# Fitting a nanobody to an antitoxin's helices and tail

A surface that mixes oily side chains, charged groups and exposed backbone is an awkward thing to bind. A partner has to cover the greasy parts without stranding polar groups that were content in water. That was the problem posed by this target, an antitoxin Xre/MbcA/ParS toxin-binding domain-containing protein from Betaproteobacteria. The structures and binding effects described here were all computed, and would need experiments to confirm them.

Target sequence: MARRKCEGVFSREESAKLLRLARVAARSAEVFEHLDLAIGWLKSPTAALGGVTPLSLIDTDIGADSVMDTLGRIEHSVFA

Starting nanobody: QVQLQESGGGLVQAGSSLRLACAATGSILRIINMGWYRQAPGKQRGMVAIINRRGDTNYADSVKGRFTISRDNAKNTVYLQMNSLKPEDTATYYCHAYVLLKIDGTFVDEDYWGQGTQVTVSS

Folding the sequences together gives this model.
């Protein structure tokens, strides 16, 4: 007799990815001031990220950090 | 395509004031920042002042307290108010914009430059 302890609940990695996505999405909406533009940016290739979509980078903390850095440059940059 | 149009340069005496303006036109999704750079003969182009969409600024040390950058959000125009001008401020002043566009489905952030306007400060 065996009873499964986990019934398809999110793994720690799946939960971390969901949190990164939520953070990036919320930040993008704030930066672009328009949800449709923010979603479009997240789903579109971006030259600043080497031609990949921001959405494809959130699988890792490092990738999500790159996306957050790019959003910061879009919002706050005062450097050449 | 993005174009920058500078105006307001000229010849003035030391201690005088001058105001530069730069208007950006074209298919722009977002102006990330705009600003002014200058280049004197025999020198490299250097940053003078930058302003972003939120109004945050960065100035070269040599102009702090004398120059003020400002922006008219409605007109995509940036201004440089130059007070207490010195002969050392003599240079070609270039408008710069760092902008976000979309080209063939790809978001691209690029630098654009104006043609430059001459500022000459006589003793």
């Amino acid at each position: 007799m065996a009873r499964r302890k986990c019934e398809g609940v999110f793994s720690r990695e799946e939960s971390a990815k969901l949190l990164r996505l939520a953070r990036v999405a919320a930040r993008s909406a704030e930066v672009f001031e328009h949800l449709d533009l923010a979603i479009g940016w997240l789903k579109s290739p971006t030259a600043a990220l080497g031609g990949v979509t921001p959405l494809s980078l959130i699988d890792t903390d490092i990738g999500a950090d790159s996306v957050m850095d790019t959003l910061g440059r879009i919002e706050h940059s005062v450097f050449a | 395509q993005v174009q920058l149009q500078e105006s307001g340069g000229g010849l003035v005496q030391a201690g005088s004031s001058l105001r530069l303006a730069c208007a950006a036109t074209g298919s722009i999704l977002r102006i990330i920042n705009m600003g002014w750079y200058r280049q004197a003969p025999g020198k490299q182009r250097g940053m003078v002042a930058i302003i972003n969409r939120r109004g945050d600024t960065n100035y070269a040390d040599s102009v702090k307290g004398r120059f003020t950058i400002s922006r008219d959000n409605a007109k995509n125009t940036v201004y440089l108010q130059m007070n207490s001008l010195k002969p050392e401020d003599t240079a070609t002043y270039y408008c710069h914009a760092y902008v976000l566009l979309k080209i063939d489905g790809t978001f691209v952030d690029e630098d654009y430059w104006g043609q430059g306007t001459q500022v000459t400060v006589s003793s």

Residues are numbered sequentially along each chain, not by an antibody scheme. Each variant carried one swap in the nanobody and was compared with the parent, the best design up to that point.

## CDR3 and CDR2 around the target's helices

The first swap was Gly105→Gln, in CDR3, where the glycine only grazed the target's Ser44 and Pro45. The variant's predicted binding ranked far above the starting design's, and it became the parent. The glutamine grazed the same residues, so the contacts did not explain the gain.

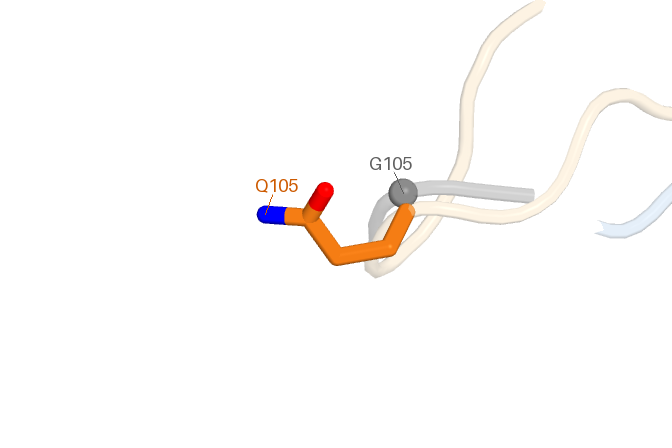
Gly105→Gln, with the old side chain in gray and the new one in orange; target residues, blue in these close-ups, are too distant to be drawn here. Only one of the repeated predictions is pictured each time, with dashes for its possible hydrogen bonds; the discussion ignores those that don't recur across predictions.

In CDR2, Arg53→Phe replaced a side chain that formed a salt bridge with the target's Glu33. This binder was predicted to grip far worse, and the parent stayed. No reliable bound structure emerged, so any explanation is tentative, but a phenyl ring offers a carboxylate neither positive charge nor a conventional hydrogen bond.

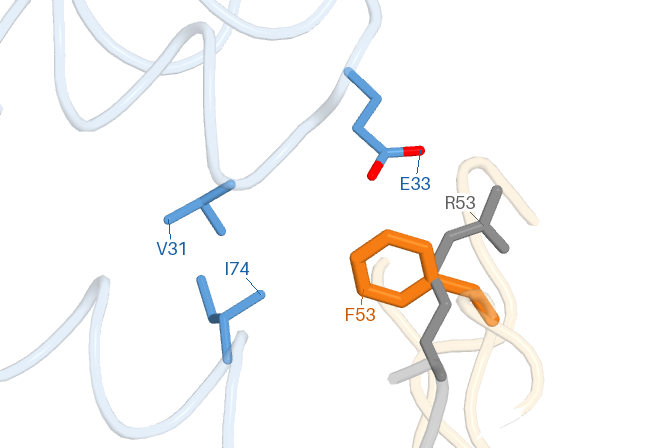
Arg53→Phe, with the target's Val31, Glu33 and Ile74.

Asp109→Arg reversed a CDR3 charge that lay in marginal contact with the target's Ala48 and Arg73. The result was a large loss in computed affinity, and the swap was dropped. Again the binder could not be placed with confidence. Repulsion between the new arginine and Arg73 is a plausible cause.

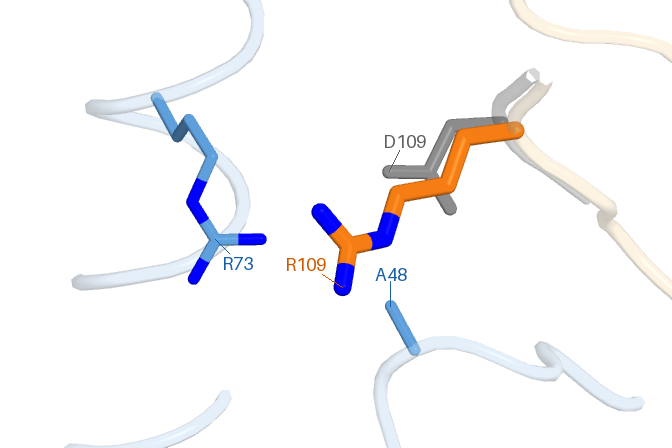
Asp109→Arg, with the variant laid onto the parent's pose beside the target's Ala48 and Arg73.

Gln105→Val returned to the position skimming the target's Ser44 and Pro45. The predicted consequence was greatly weakened binding, so glutamine stayed. Valine did pack against Pro45, but elsewhere the binder's Asn33 lost a hydrogen bond to the target's Phe79 backbone, and its Arg54 stopped packing against Glu75. Valine branches close to the backbone, and may have bent the loop enough to shift the whole binder.

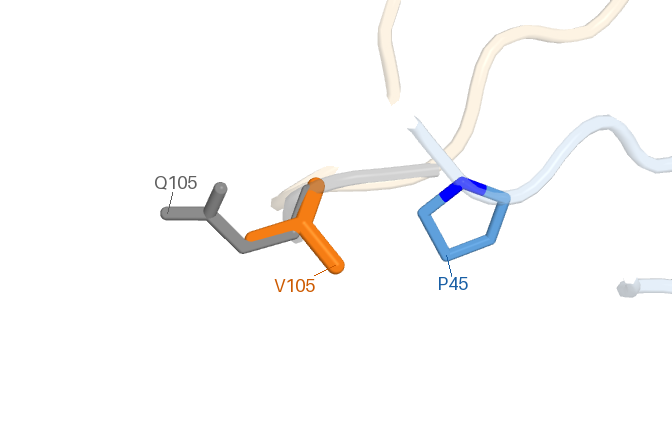
Gln105→Val, with the target's Pro45.

## CDR1 at the Phe32 patch, CDR3 at the tail and loop

Arg30→Tyr changed a CDR1 residue that lay against the target's Phe32 and hydrogen-bonded to the backbone of Val31 and Phe32. Predicted binding improved, and this variant became the parent. Tyrosine kept the Val31 bond and the Phe32 packing while also reaching Leu37 and Ile74. A broad ring probably covered this hydrophobic patch better than a slender, charged chain.

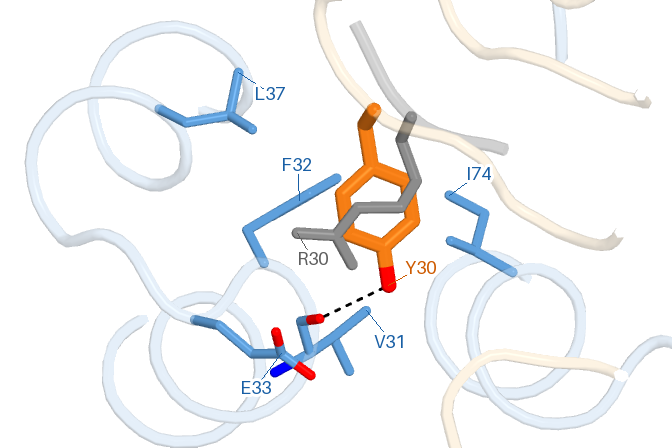
Arg30→Tyr, with the target's Val31, Phe32, Glu33, Leu37 and Ile74.

Tyr98→Arg replaced a CDR3 ring that just brushed Ser77 in the target's tail. The modelled binder ranked above the parent and took its place. Arginine packed against Ala80, the last residue of the target sequence, and hydrogen-bonded to its backbone. The benefit could have come from that contact, or simply from removing a poorly suited ring.

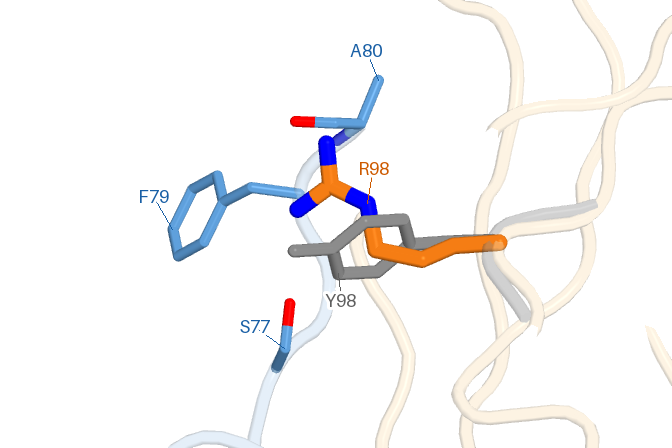
Tyr98→Arg, with the target's Ser77, Phe79 and Ala80.

Gln105→Gly restored the original residue where glutamine still sat at the fringe of the target's Ser44 and Pro45. This binder was expected to grip about as well as the parent, which kept its glutamine. Glycine made the same glancing contacts. Glutamine's earlier advantage therefore seemed to depend on the rest of the sequence, which had since acquired Tyr30 and Arg98.

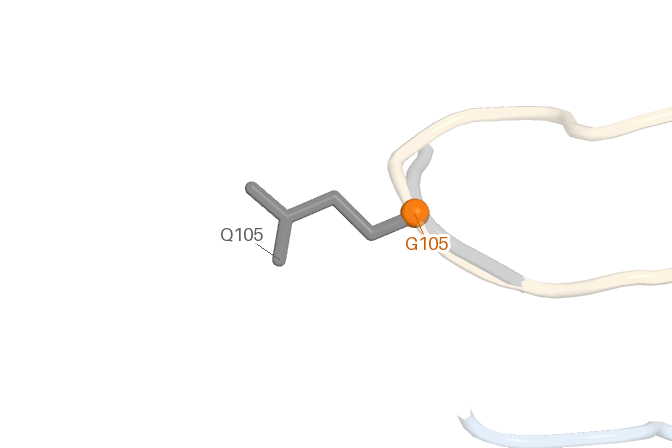
Gln105→Gly, with no target residue near enough to be drawn.

Tyr30→Ala removed the ring that, in the current parent, lay across the target's Val31, Phe32, Leu37 and Ile74 and bonded to the Val31 backbone. Computed affinity fell sharply, and tyrosine was retained. Alanine made no lasting contact. The binder's Arg53 picked up a bond to the Val31 backbone, but its Asn52 and Asn58 lost theirs to the backbone of Glu75 and Val78. The ring probably both covered the patch and steadied the binder against the tail.

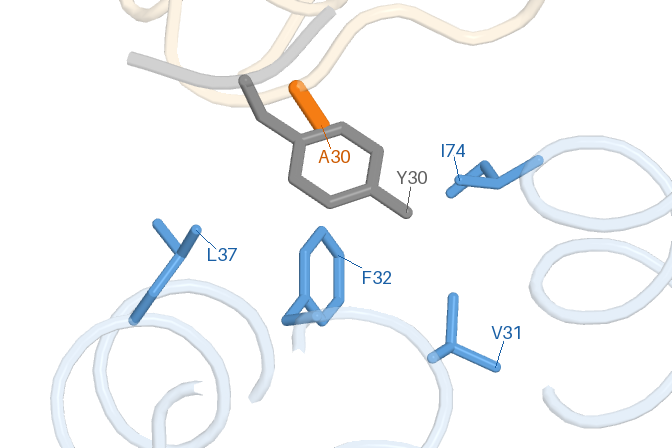
Tyr30→Ala, with the target's Val31, Phe32, Leu37 and Ile74.

## CDR2 where the last helix meets the tail

Asn52→Tyr enlarged a residue that hydrogen-bonded to the backbone of the target's Glu75 and His76 and packed against Val78. Binding was predicted to weaken greatly, and the parent stood. Tyrosine rested on His76 and Val78 without those bonds. The binder's Arg54 gained a salt bridge to the target's Glu30, but Tyr30 lost its packing on Val31 and Ile74, and Asn33 its bond to Phe79. The ring likely pushed the binder out of position where a compact amide had fitted.

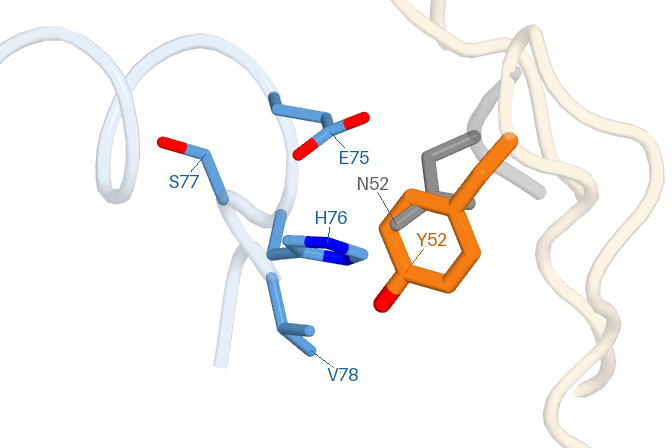
Asn52→Tyr, with the target's Glu75, His76, Ser77 and Val78.

Arg54→Gln neutralized a side chain that lay along the target's Glu75 and His76 and formed a salt bridge with Glu75. Predicted binding was essentially unaffected, and the parent was kept. Glutamine packed against Glu75 and hydrogen-bonded to it, while the binder's Asp56 gained a hydrogen bond to His76. These polar contacts apparently stood in for the charge pair.

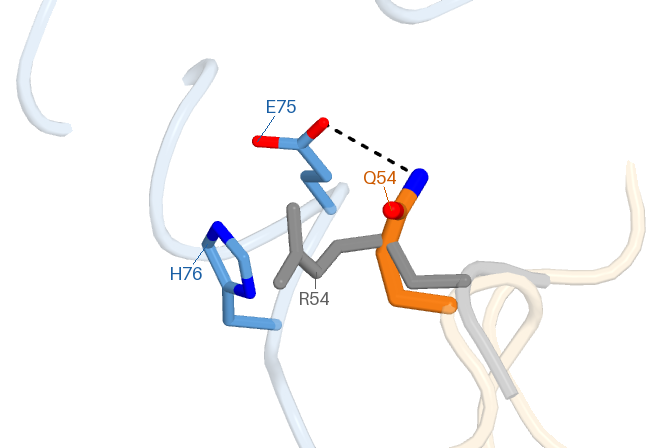
Arg54→Gln, with the target's Glu75 and His76.

## CDR3 at the Trp41 pocket

Phe107→Gly removed a CDR3 ring nestled among the target's Leu37, Gly40, Trp41, Ser44 and Thr46, at a residue whose backbone hydrogen-bonded to that of Pro45 and Ala47. The variant's expected binding ranked far below the parent's, and it was set aside. Glycine only skimmed Ser44 and Pro45, and the backbone bonds were gone. The binder's Tyr30, Lys102 and Thr106 also lost contacts, though Asn52 gained a bond to the target's Ser77 backbone. The ring seems to have anchored the surrounding loop.

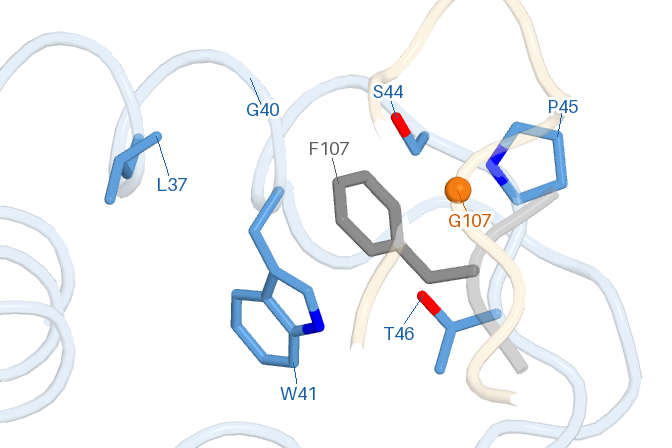
Phe107→Gly, with the target's Leu37, Gly40, Trp41, Ser44, Pro45 and Thr46.

Phe107→His put a smaller, more polar ring into the same pocket. The modelled grip was far worse, so phenylalanine remained. Histidine kept the backbone bonds and the packing on the target's Trp41 and Thr46, but lost Leu37, Gly40 and Ser44. Backbone pairing alone was apparently not enough, and the pocket seemed to need a full hydrophobic filling.

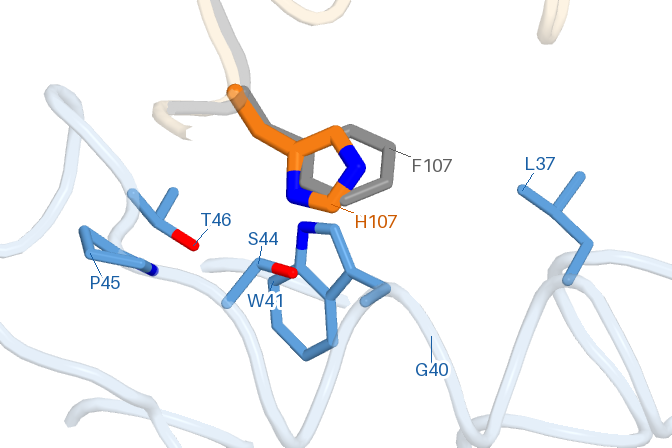
Phe107→His, with the target's Leu37, Gly40, Trp41, Ser44, Pro45 and Thr46.

## Along the tail and at the Phe32 patch

Arg54→Lys offered a different cation in place of the arginine that touched the target's His76 and paired with Glu75. Computed affinity showed no real change, and arginine stayed. Lysine kept the salt bridge and packing with Glu75, and the binder's Asp56 again bonded to His76. Together with the glutamine variant, this suggested that several long polar side chains could serve here.

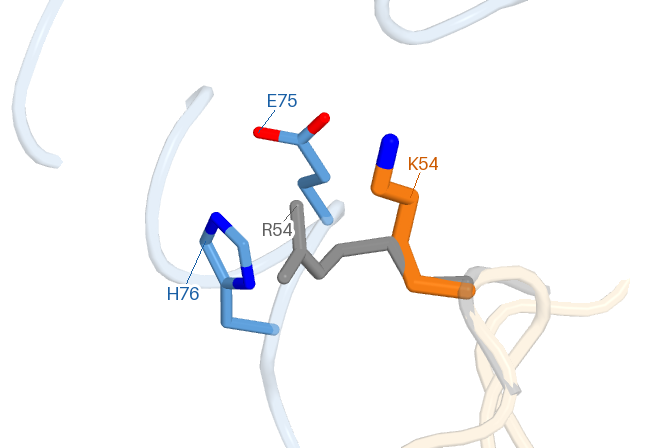
Arg54→Lys, with the target's Glu75 and His76.

Arg98→Thr shortened the residue that packed against the target's Ala80 and bonded to its backbone. Binding was predicted to be preserved, and the parent was unchanged. Threonine made only faint contact with Phe79 and Ala80, and the binder's Tyr30 lost its packing on Val31. Since arginine's contacts proved dispensable, the earlier gain at this position may have owed more to losing tyrosine.

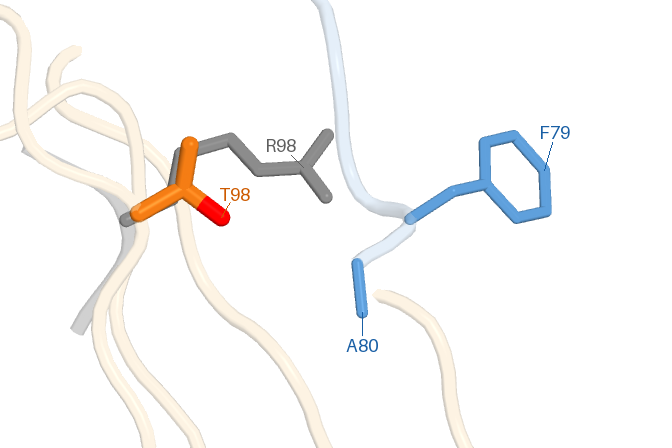
Arg98→Thr, with the target's Phe79 and Ala80.

Ile50→Gln introduced an amide where a CDR2 isoleucine sat against the target's Val78 and Phe79. Modelled binding suffered, and the swap was not kept. Glutamine maintained that packing and added a hydrogen bond to the Phe79 backbone. However, the binder's Asn33 lost its own bond there, and Asn58 lost both its bond and its packing with Val78. The new polar group probably disrupted more than it contributed.

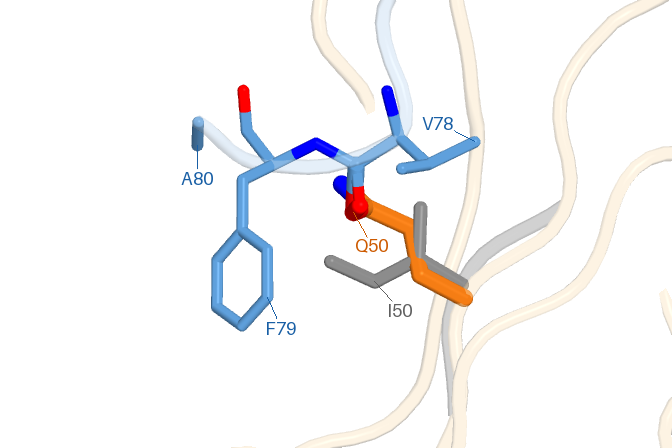
Ile50→Gln, with the target's Val78, Phe79 and Ala80.

Tyr30→Gln exchanged the ring spanning the target's Val31, Phe32, Leu37 and Ile74 for a flexible amide. The variant ranked below the parent in predicted binding, and tyrosine stayed. Glutamine kept the Val31 backbone bond but packed only against Phe32. Like the original arginine, it seemed to meet the polar need while leaving much of the patch uncovered.

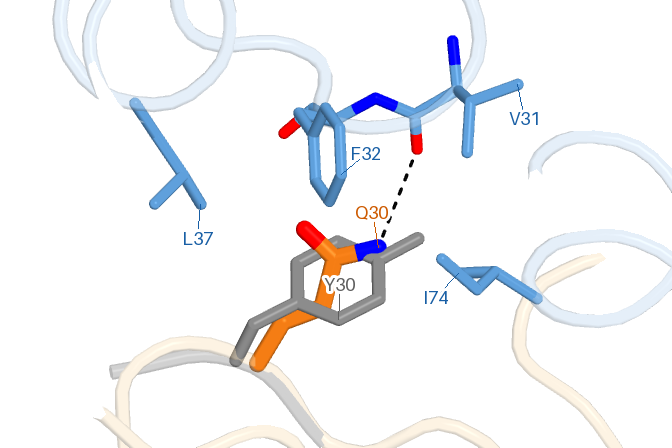
Tyr30→Gln, with the target's Val31, Phe32, Leu37 and Ile74.

## The whole interface

The best design carried Arg30→Tyr, Tyr98→Arg and Gly105→Gln. Its interface was modelled with confidence, and its predicted binding was far better than the starting nanobody's.

Final nanobody: QVQLQESGGGLVQAGSSLRLACAATGSILYIINMGWYRQAPGKQRGMVAIINRRGDTNYADSVKGRFTISRDNAKNTVYLQMNSLKPEDTATYYCHARVLLKIDQTFVDEDYWGQGTQVTVSS

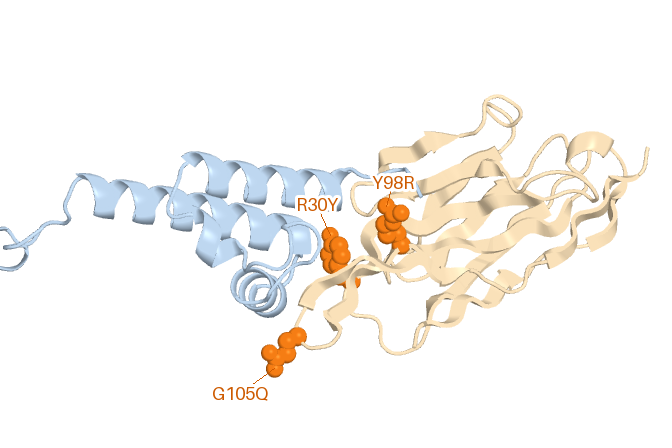
The final complex, with the target in pale blue, the binder in pale orange and the side chains that differ from the start as orange spheres.

The predictions favored a binder with two aromatic anchors: phenylalanine at 107, filling the pocket beside the target's Trp41, and tyrosine at 30, covering Phe32, Leu37 and Ile74 while bonding to the Val31 backbone. Along the target's tail, they favored a hydrophobic Ile50 against Val78 and Phe79 and a compact Asn52 bonding to the backbone, supported by the binder's untested Asn33 and Asn58. Less certainly, they favored keeping the binder's Arg53 opposite the target's Glu33, and its Asp109 near Arg73.

Other binder positions were more forgiving. Arginine, lysine or glutamine served at 54, arginine or threonine at 98, and glutamine or, in the later parent, glycine at 105. The predictions argued against smaller or more polar anchors, an amide at 50, rings at 52, 53 or 98, valine at 105 and arginine at 109. They also gave little reward for a new contact that came at the cost of the existing hydrogen bonds to the target's tail.